User: The target is a DUF3718 domain-containing protein from Colwelliaceae, possibly just one domain of it, and the design is a 74-residue minibinder.

Target sequence: MKTLKALTLASITSVSLFAAFNSSAGMDPYIESALINVCKSAQSDDLGEMRSTIKGYHLNEKTVAMKVVCNGENIINFAENSGAHTTASHLEKRLGSREIVDLAQSYAVNF

Starting binder: QEYYENYEYIVELIEDDGSVERLYFKSLEKAKEYIELLDASDMKVIVYEKDKYDEPYYVEADKEDGKARLIELQ

Backbone model:
């Protein structure tokens, strides 16, 4: 009987979930949900899925590449660090030679 | 989009095929958050304040990349 083995460390940190909500406290819930789905689609490395997701929300791909922040990383870096080089490469091409600028106007989601 | 009983602003998206989608926001600032992310190259975007439908806000699309920008009529 192993009903008393509650030494799992995974049950501790509701803090990260609250920090995520606090990070987007000013964001409309629809927009927040849309951008979380965009981040996840970039992470999937499925180019068709990512482009469909962005277009389904009527978002501008260049603006997404420039301003969307996923779990503390710009979406291009987030995808690259997730091993999603196909989606990251596409977003980098859409951004072109423009830099990721103006973090005061970035859109950050945490999930 | 989630239904808001207490919405104050409507963002109306009108595509070239005539289809219309409406999004409801609690403030102009929330509506602007969405508009700043839009690709408006292939659709018309109009913003209404609740109960002021005769004073719409219009949205322009950038000619090259389709990026949206709210035009405020004082």
């Amino acid at each position: 009987m192993k009903t008393l083995k509650a030494l799992t460390l995974a049950s501790i940190t509701s803090v990260s979930l609250f920090a995520a909500f606090n990070s987007s406290a000013g964001m409309d819930p629809y927009i927040e949900s849309a951008l979380i789905n965009v981040c996840k689609s970039a992470q999937s490395d499925d180019l068709g899925e990512m482009r469909s997701t962005i277009k389904g929300y009527h978002l501008n791909e260049k603006t997404v590449a420039m301003k969307v922040v996923c779990n503390g990383e710009n979406i291009i870096n987030f995808a690259e660090n997730s091993g999603a080089h196909t989606t990251a490469s596409h977003l980098e091409k859409r951004l072109g030679s423009r830099e990721i600028v103006d973090l005061a106007q970035s859109y950050a989601v945490n999930f | 989009q989630e239904y808001y009983e207490n919405y104050e602003y409507i963002v109306e998206l009108i595509e070239d095929d005539g289809s219309v989608e409406r999004l409801y926001f609690k403030s102009l600032e929330k509506a602007k958050e969405y508009i700043e992310l839009l690709d408006a190259s292939d659709m018309k975007v109009i913003v209404y304040e609740k109960d002021k439908y005769d004073e719409p806000y219009y949205v322009e699309a950038d000619k090259e990349d389709g990026k949206a920008r709210l035009i405020e009529l004082q």

Where do they meet?

Reply: The structures and binding outcomes here are all computational estimates, and none has been measured. The target's site combines helical residues Y30, I31, L35 and Y57, the loops G26 to D28 and H58 to N60, and strand residue Y107. The binder covers it mainly with its second strand, its first helix and the loop after that helix.

User: What does E33->I do in the binder?

Reply: Predicted affinity is about the same, so the mutation is not kept. Binder E33, in the helix, hydrogen bonds through its backbone to target Y107. Isoleucine instead lies against target I31 and Y107, while binder D39 loses a hydrogen bond to target N60. Added nonpolar contact may offset the lost polar bonds.

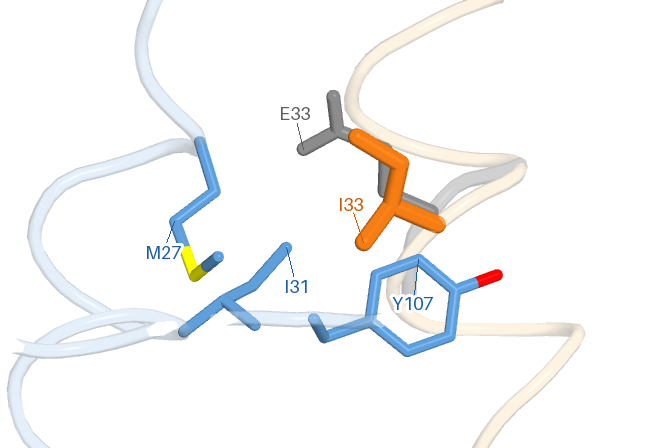
E33->I with the old binder laid onto the new pose, showing the old side chain in gray, the new one in orange and target M27, I31 and Y107 in blue. Here and below, any dashes link polar atoms that lie close in one sampled model; the description keeps to bonds found in a majority of the models.

User: How about L38->K?

Reply: This brings a large predicted loss. Binder L38, in the loop after the helix, rests against target H58. With lysine, the binder cannot be placed reliably, so its new contacts are unknown. A charge may be hard to accommodate where leucine provides nonpolar packing.

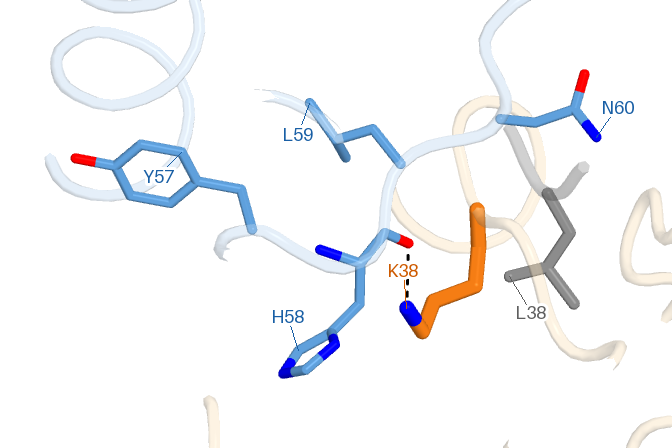
L38->K with target Y57, H58, L59 and N60.

User: And K32->R?

Reply: Predicted affinity increases, making this the best design so far, and R32 carries forward. The lysine in the binder's helix only grazes target Y107, and arginine has no consistent target contact. Both are positively charged, and the contacts do not explain the gain.

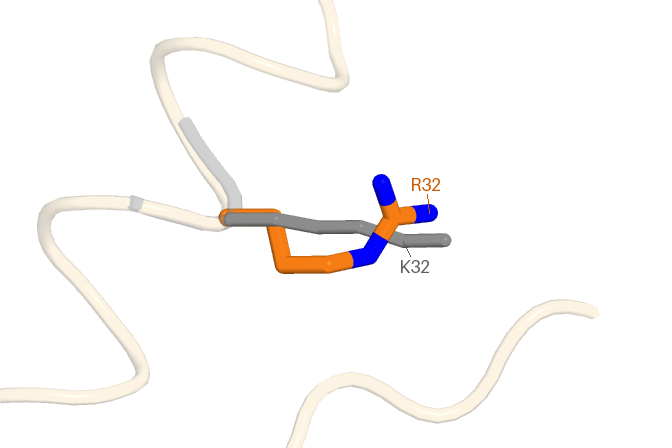
K32->R, with no target residue close enough to be drawn.

User: What happens with Y34->V and K67->T together?

Reply: The pair is predicted to bind more weakly than the best design so far. Binder Y34, in the helix, touches target Y30 and I31 and hydrogen bonds to the backbone of target Y57. Small, nonpolar valine keeps only the I31 contact, and the binder shifts. In the fifth strand, threonine removes a positive charge near the target's own K67 and brushes target N60 and T63. Losing the ring is a plausible cause, but neither mutation is isolated.

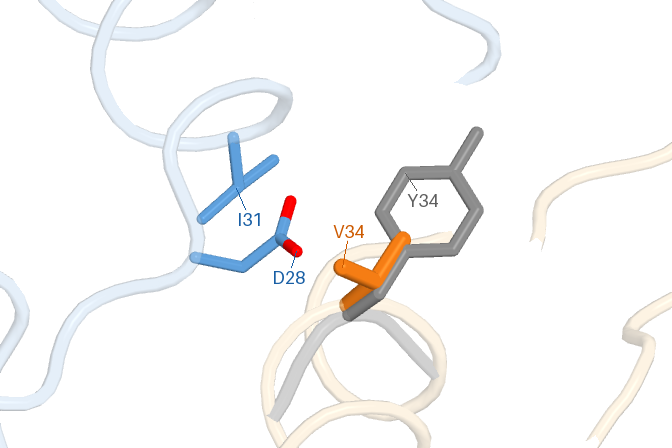
Y34->V with target D28 and I31, the old binder laid onto the new pose.

User: What about E33->Y with D65->E?

Reply: Predicted affinity decreases. Binder Y33 keeps the backbone bond to target Y107, spreads over target M27, I31 and Y107, and bonds to the backbone of target S106. In a binder loop, E65 retains the backbone bond to target N60 and adds a salt bridge with target K62. These apparently favorable additions do not account for the loss.

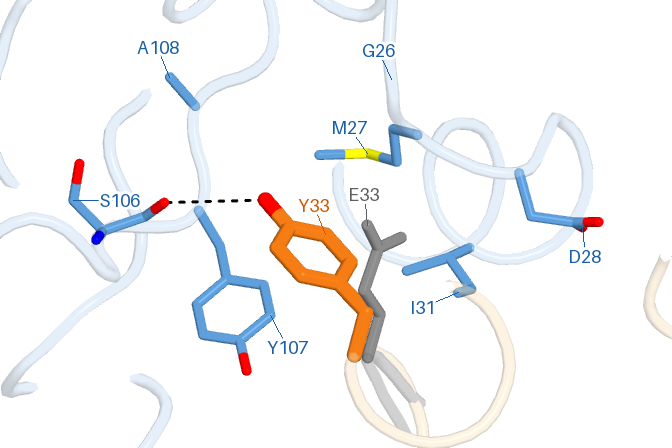
E33->Y with target residues including M27, I31, S106 and Y107.

User: How does F25->L fare?

Reply: It gives a predicted loss. Binder F25, in the second strand, lies against target D28 and I31, whereas leucine reaches only D28. Binder Y34 also loses its contact with target Y30 and its bond to target Y57. The broad aromatic ring may both cover this patch and help position Y34.

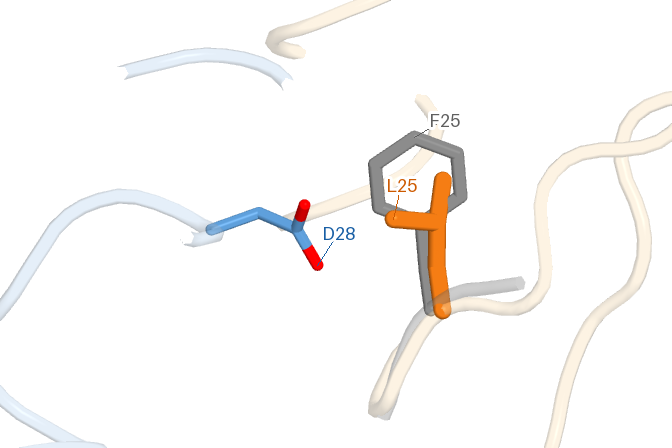
F25->L with target D28, the old binder laid onto the new pose.

User: And E36->Y with L37->N?

Reply: Predicted affinity falls sharply, and no reliable bound arrangement emerges. Both positions are in the binder's helix. E36 only skims target T63 and Y107, but L37 nestles against target L35 and Y107 and shares a backbone hydrogen bond with target N60. Polar asparagine probably suits that hydrophobic patch poorly, although the new tyrosine could also contribute.

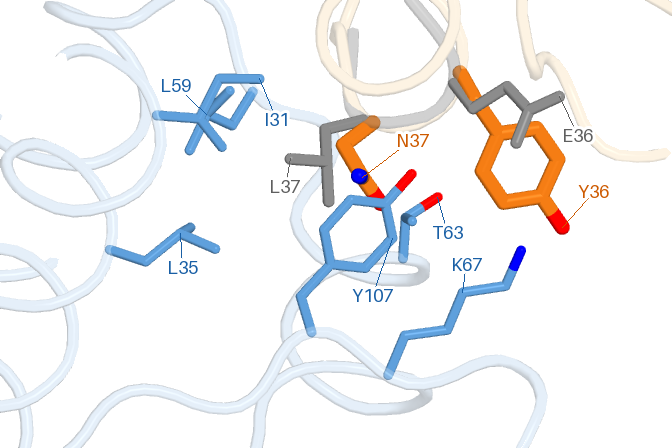
L37->N and E36->Y laid onto the earlier design's pose, with target I31, L35, L59, T63, K67 and Y107.

User: What does K30->L change?

Reply: Predicted affinity is essentially unchanged, and lysine stays. Binder K30, in the helix, bonds to the backbone of target G26 and leans on target D28. Leucine keeps the D28 contact but has no side-chain donor for the bond. Binder Y34's bond to target Y57 also disappears, suggesting that neither bond is indispensable.

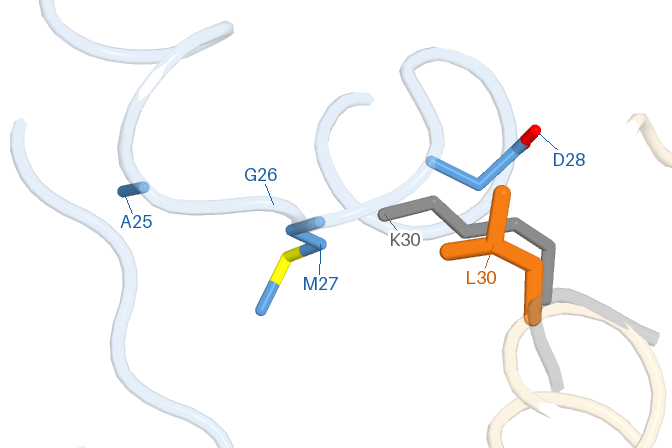
K30->L with target A25, G26, M27 and D28.

User: What about E15->R?

Reply: It is predicted to bind about as tightly as the best design so far and is not retained. Binder E15, in the first strand, has only marginal contact with target H58. The longer arginine forms a hydrogen bond to that histidine, with no evident benefit.

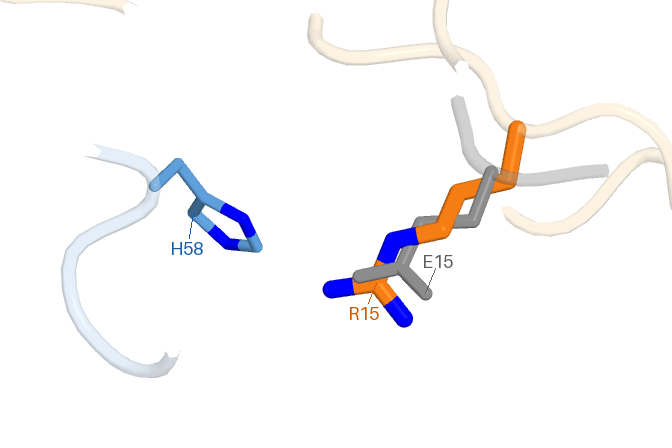
E15->R with target H58.

User: And E15->D at the same position?

Reply: Again there is no clear predicted change, so E15 remains. The shorter aspartate has no lasting target contact. Since reversing the charge and shortening the side chain are both tolerated, this position seems peripheral.

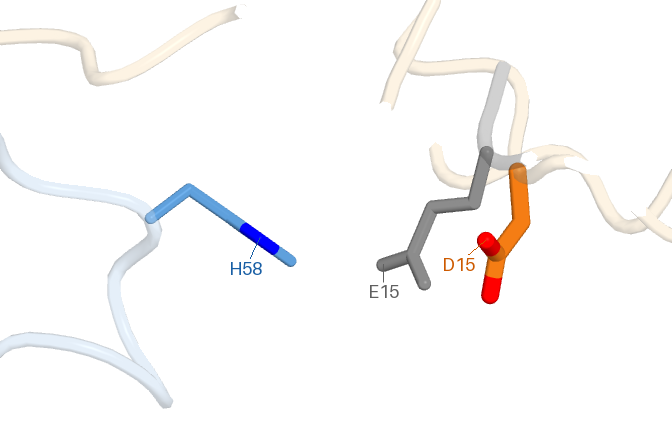
E15->D with target H58.

User: How do Y4->E and Y34->W do together?

Reply: They produce a large predicted loss. Binder loop residue Y4 lightly touches target Y30, and glutamate gives up that contact. Tryptophan at binder position 34 keeps target I31 but loses Y30 and the bond to Y57, and the binder moves. As with valine, this suggests that tyrosine's shape and hydroxyl suit the site, though both trials include a second mutation.

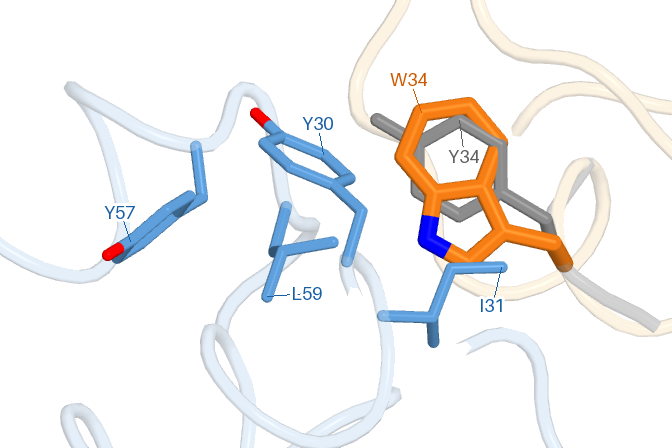
Y34->W with target Y30, I31, Y57 and L59, the old binder laid onto the new pose.

User: What about L13->T with D42->Q?

Reply: This design is predicted to bind much more weakly. Binder L13, in the first strand, sits against target H58, while the smaller threonine makes no steady contact. Binder E21 loses its bond to H58 as binder E15 gains one, and packing on target Y30 and I31 thins. Binder loop position 42 grazes target K55 either way, so disruption around H58 is the likelier explanation, though unproven.

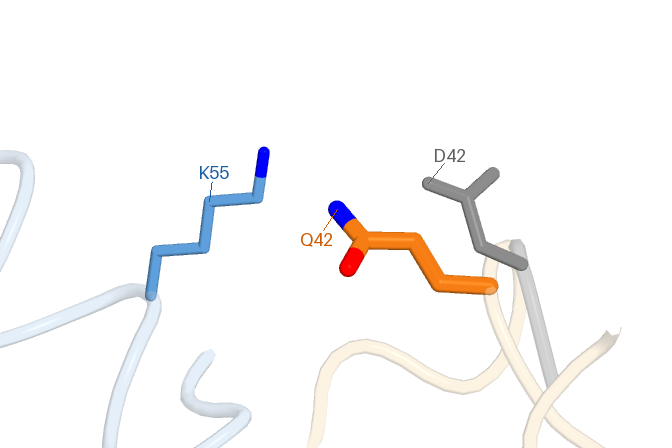
D42->Q with target K55.

User: What does E21->A do?

Reply: Predicted affinity goes down. Binder E21, in the second strand, hydrogen bonds to target H58, which alanine's methyl group cannot do. The binder shifts, and its Y34 loses the bond to target Y57. The carboxylate may help hold the binder in register on the histidine.

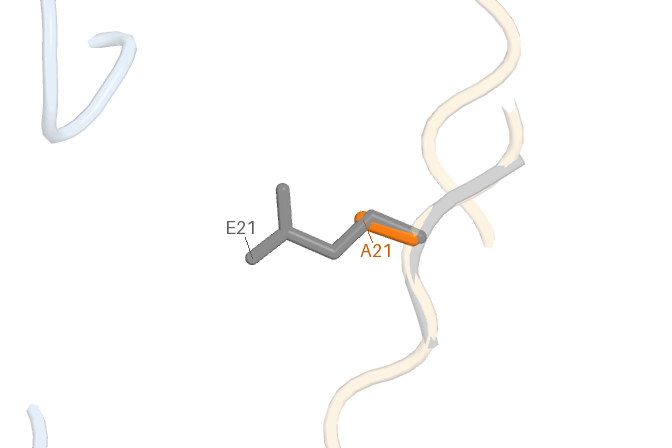
E21->A, the old binder laid onto the new pose, with no target residue close enough to be drawn.

User: And G66->L?

Reply: The predicted loss is large. Binder G66, in the fifth strand, just reaches target N60. Leucine finds no stable target contact, the binder repositions, and its neighboring D65 loses the backbone bond to N60. Glycine's small size or backbone freedom may be what permits that close approach.

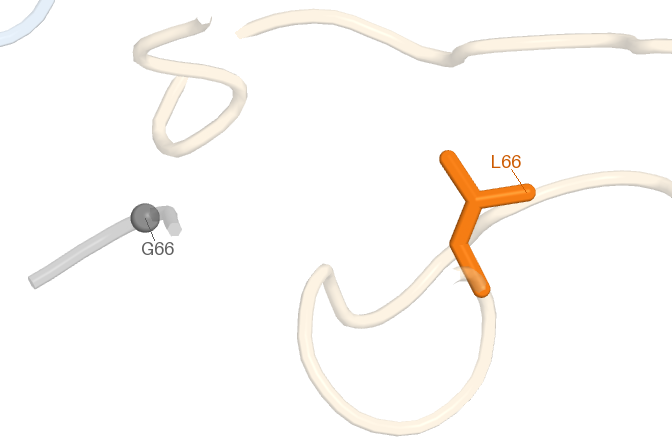
G66->L, the old binder laid onto the new pose, with no target residue near enough to show.

User: How about F25->I?

Reply: Predicted affinity decreases greatly. Where binder F25 covers target D28 and I31, isoleucine scarcely reaches D28, although binder E15 gains a bond to target H58. As with leucine, hydrophobicity alone seems unable to replace the ring, and branching close to the backbone may fit even less well.

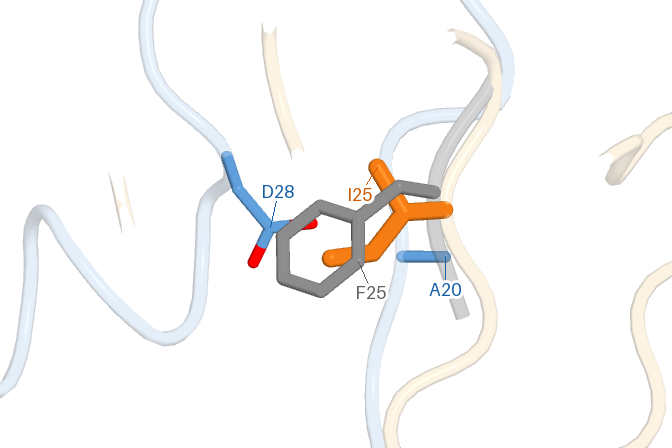
F25->I with target A20 and D28, the old binder laid onto the new pose.

User: What happens with L23->M and D39->Q?

Reply: Together they are predicted to bind far more weakly. Binder position 23, in the second strand, still touches target Y30. Binder loop position 39 keeps its backbone bond to target H58 and its contact with target N60. Binder Y34 loses its bond to target Y57, but K30->L loses that too without penalty, so the contacts leave this result unexplained.

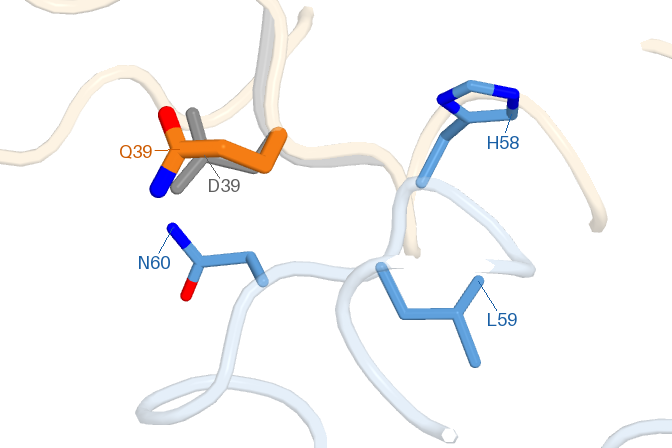
D39->Q with target H58, L59 and N60.

User: What about E33->Q with K67->F?

Reply: The pair is predicted to bind more tightly and joins R32 in the best design so far. Binder Q33 trades the backbone bond to target Y107 for packing against it, and bonds to the backbones of target G26 and D28. Unlike glutamate, its amide can donate hydrogen bonds. Binder F67 removes the like charge near target K67 and lies against target N60, K62 and R98. Binder Y34 also gains contact with target L59, binder D65 with target K62, and binder E36 bonds to target Y107. Either mutation, or both, could drive the gain.

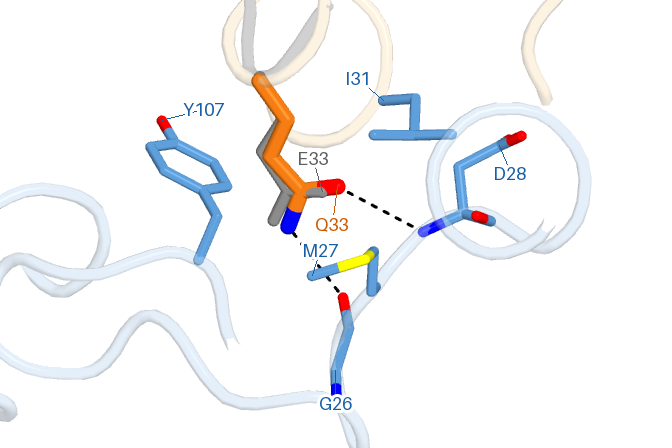
E33->Q with target G26, M27, D28, I31 and Y107.

User: And K30->Y with I35->V?

Reply: Predicted affinity stays level with the new best design so far, so neither is kept. Tyrosine at binder position 30 gives up the bond to target G26, keeps contact with target D28 and adds target M27, perhaps an even trade. Binder position 35, also in the helix, has no steady target contact with either side chain. Elsewhere, binder D42 gains a salt bridge with target K55.

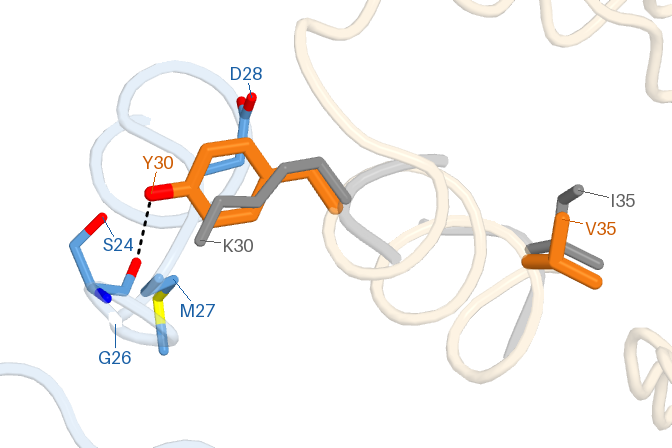
K30->Y and I35->V with target S24, G26, M27 and D28.

User: How do E29->F and L38->S fare?

Reply: There is a large predicted decrease in affinity. Binder helix position 29 makes no consistent target contact before or after. Serine replaces binder L38's packing on target H58 with glancing contacts along H58 to N60. The binder shifts, and its D65 and F67 lose their hold on target N60. Together with L38->K, this suggests a need for nonpolar bulk at position 38, although E29->F may contribute.

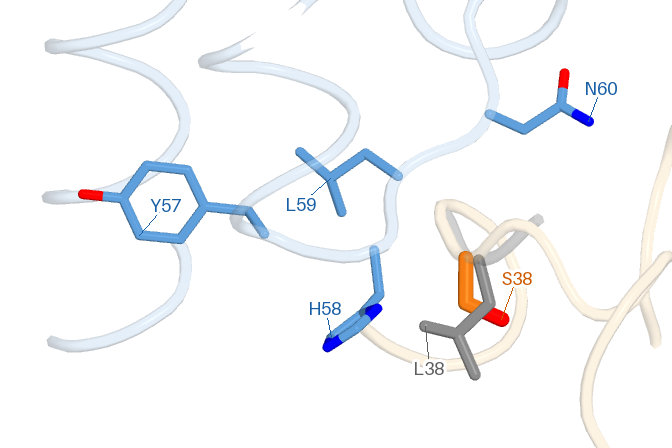
L38->S with target Y57, H58, L59 and N60.

User: Which design is best overall?

Reply: The one carrying K32->R, E33->Q and K67->F. It is predicted to bind much more tightly than the starting binder, with a confidently modelled interface.

Its sequence is: QEYYENYEYIVELIEDDGSVERLYFKSLEKARQYIELLDASDMKVIVYEKDKYDEPYYVEADKEDGFARLIELQ

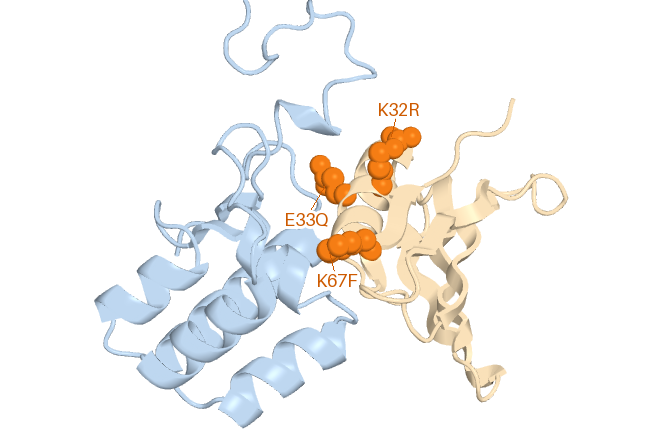
The whole final complex, with the target pale blue, the binder pale orange and the side chains from K32->R, E33->Q and K67->F as orange spheres.

User: What does this target want from a binder?

Reply: The predictions favor surrounding target H58 with nonpolar binder residues L13, L38 and M43, plus a hydrogen-bonding partner at E21. Backbone bonds from binder L37, D39 and D65 hold the target's H58 to N60 loop, with glycine favored at binder position 66. Over target Y30, I31 and L35, they favor binder F25 and probably Y34 and L37, whose evidence comes from paired mutations.

They also favor, as a pair, an amide at binder position 33 facing the target's G26 to D28 backbone and an aromatic ring at 67 against target N60, K62 and R98. Arginine is preferred at binder position 32 for no visible reason, while 15 and 30 tolerate change.

In the binder, the predictions argue against aliphatic replacements for F25, charged or small polar residues at 38, alanine at 21 and bulk at 66. Extra contacts alone do not ensure a predicted gain.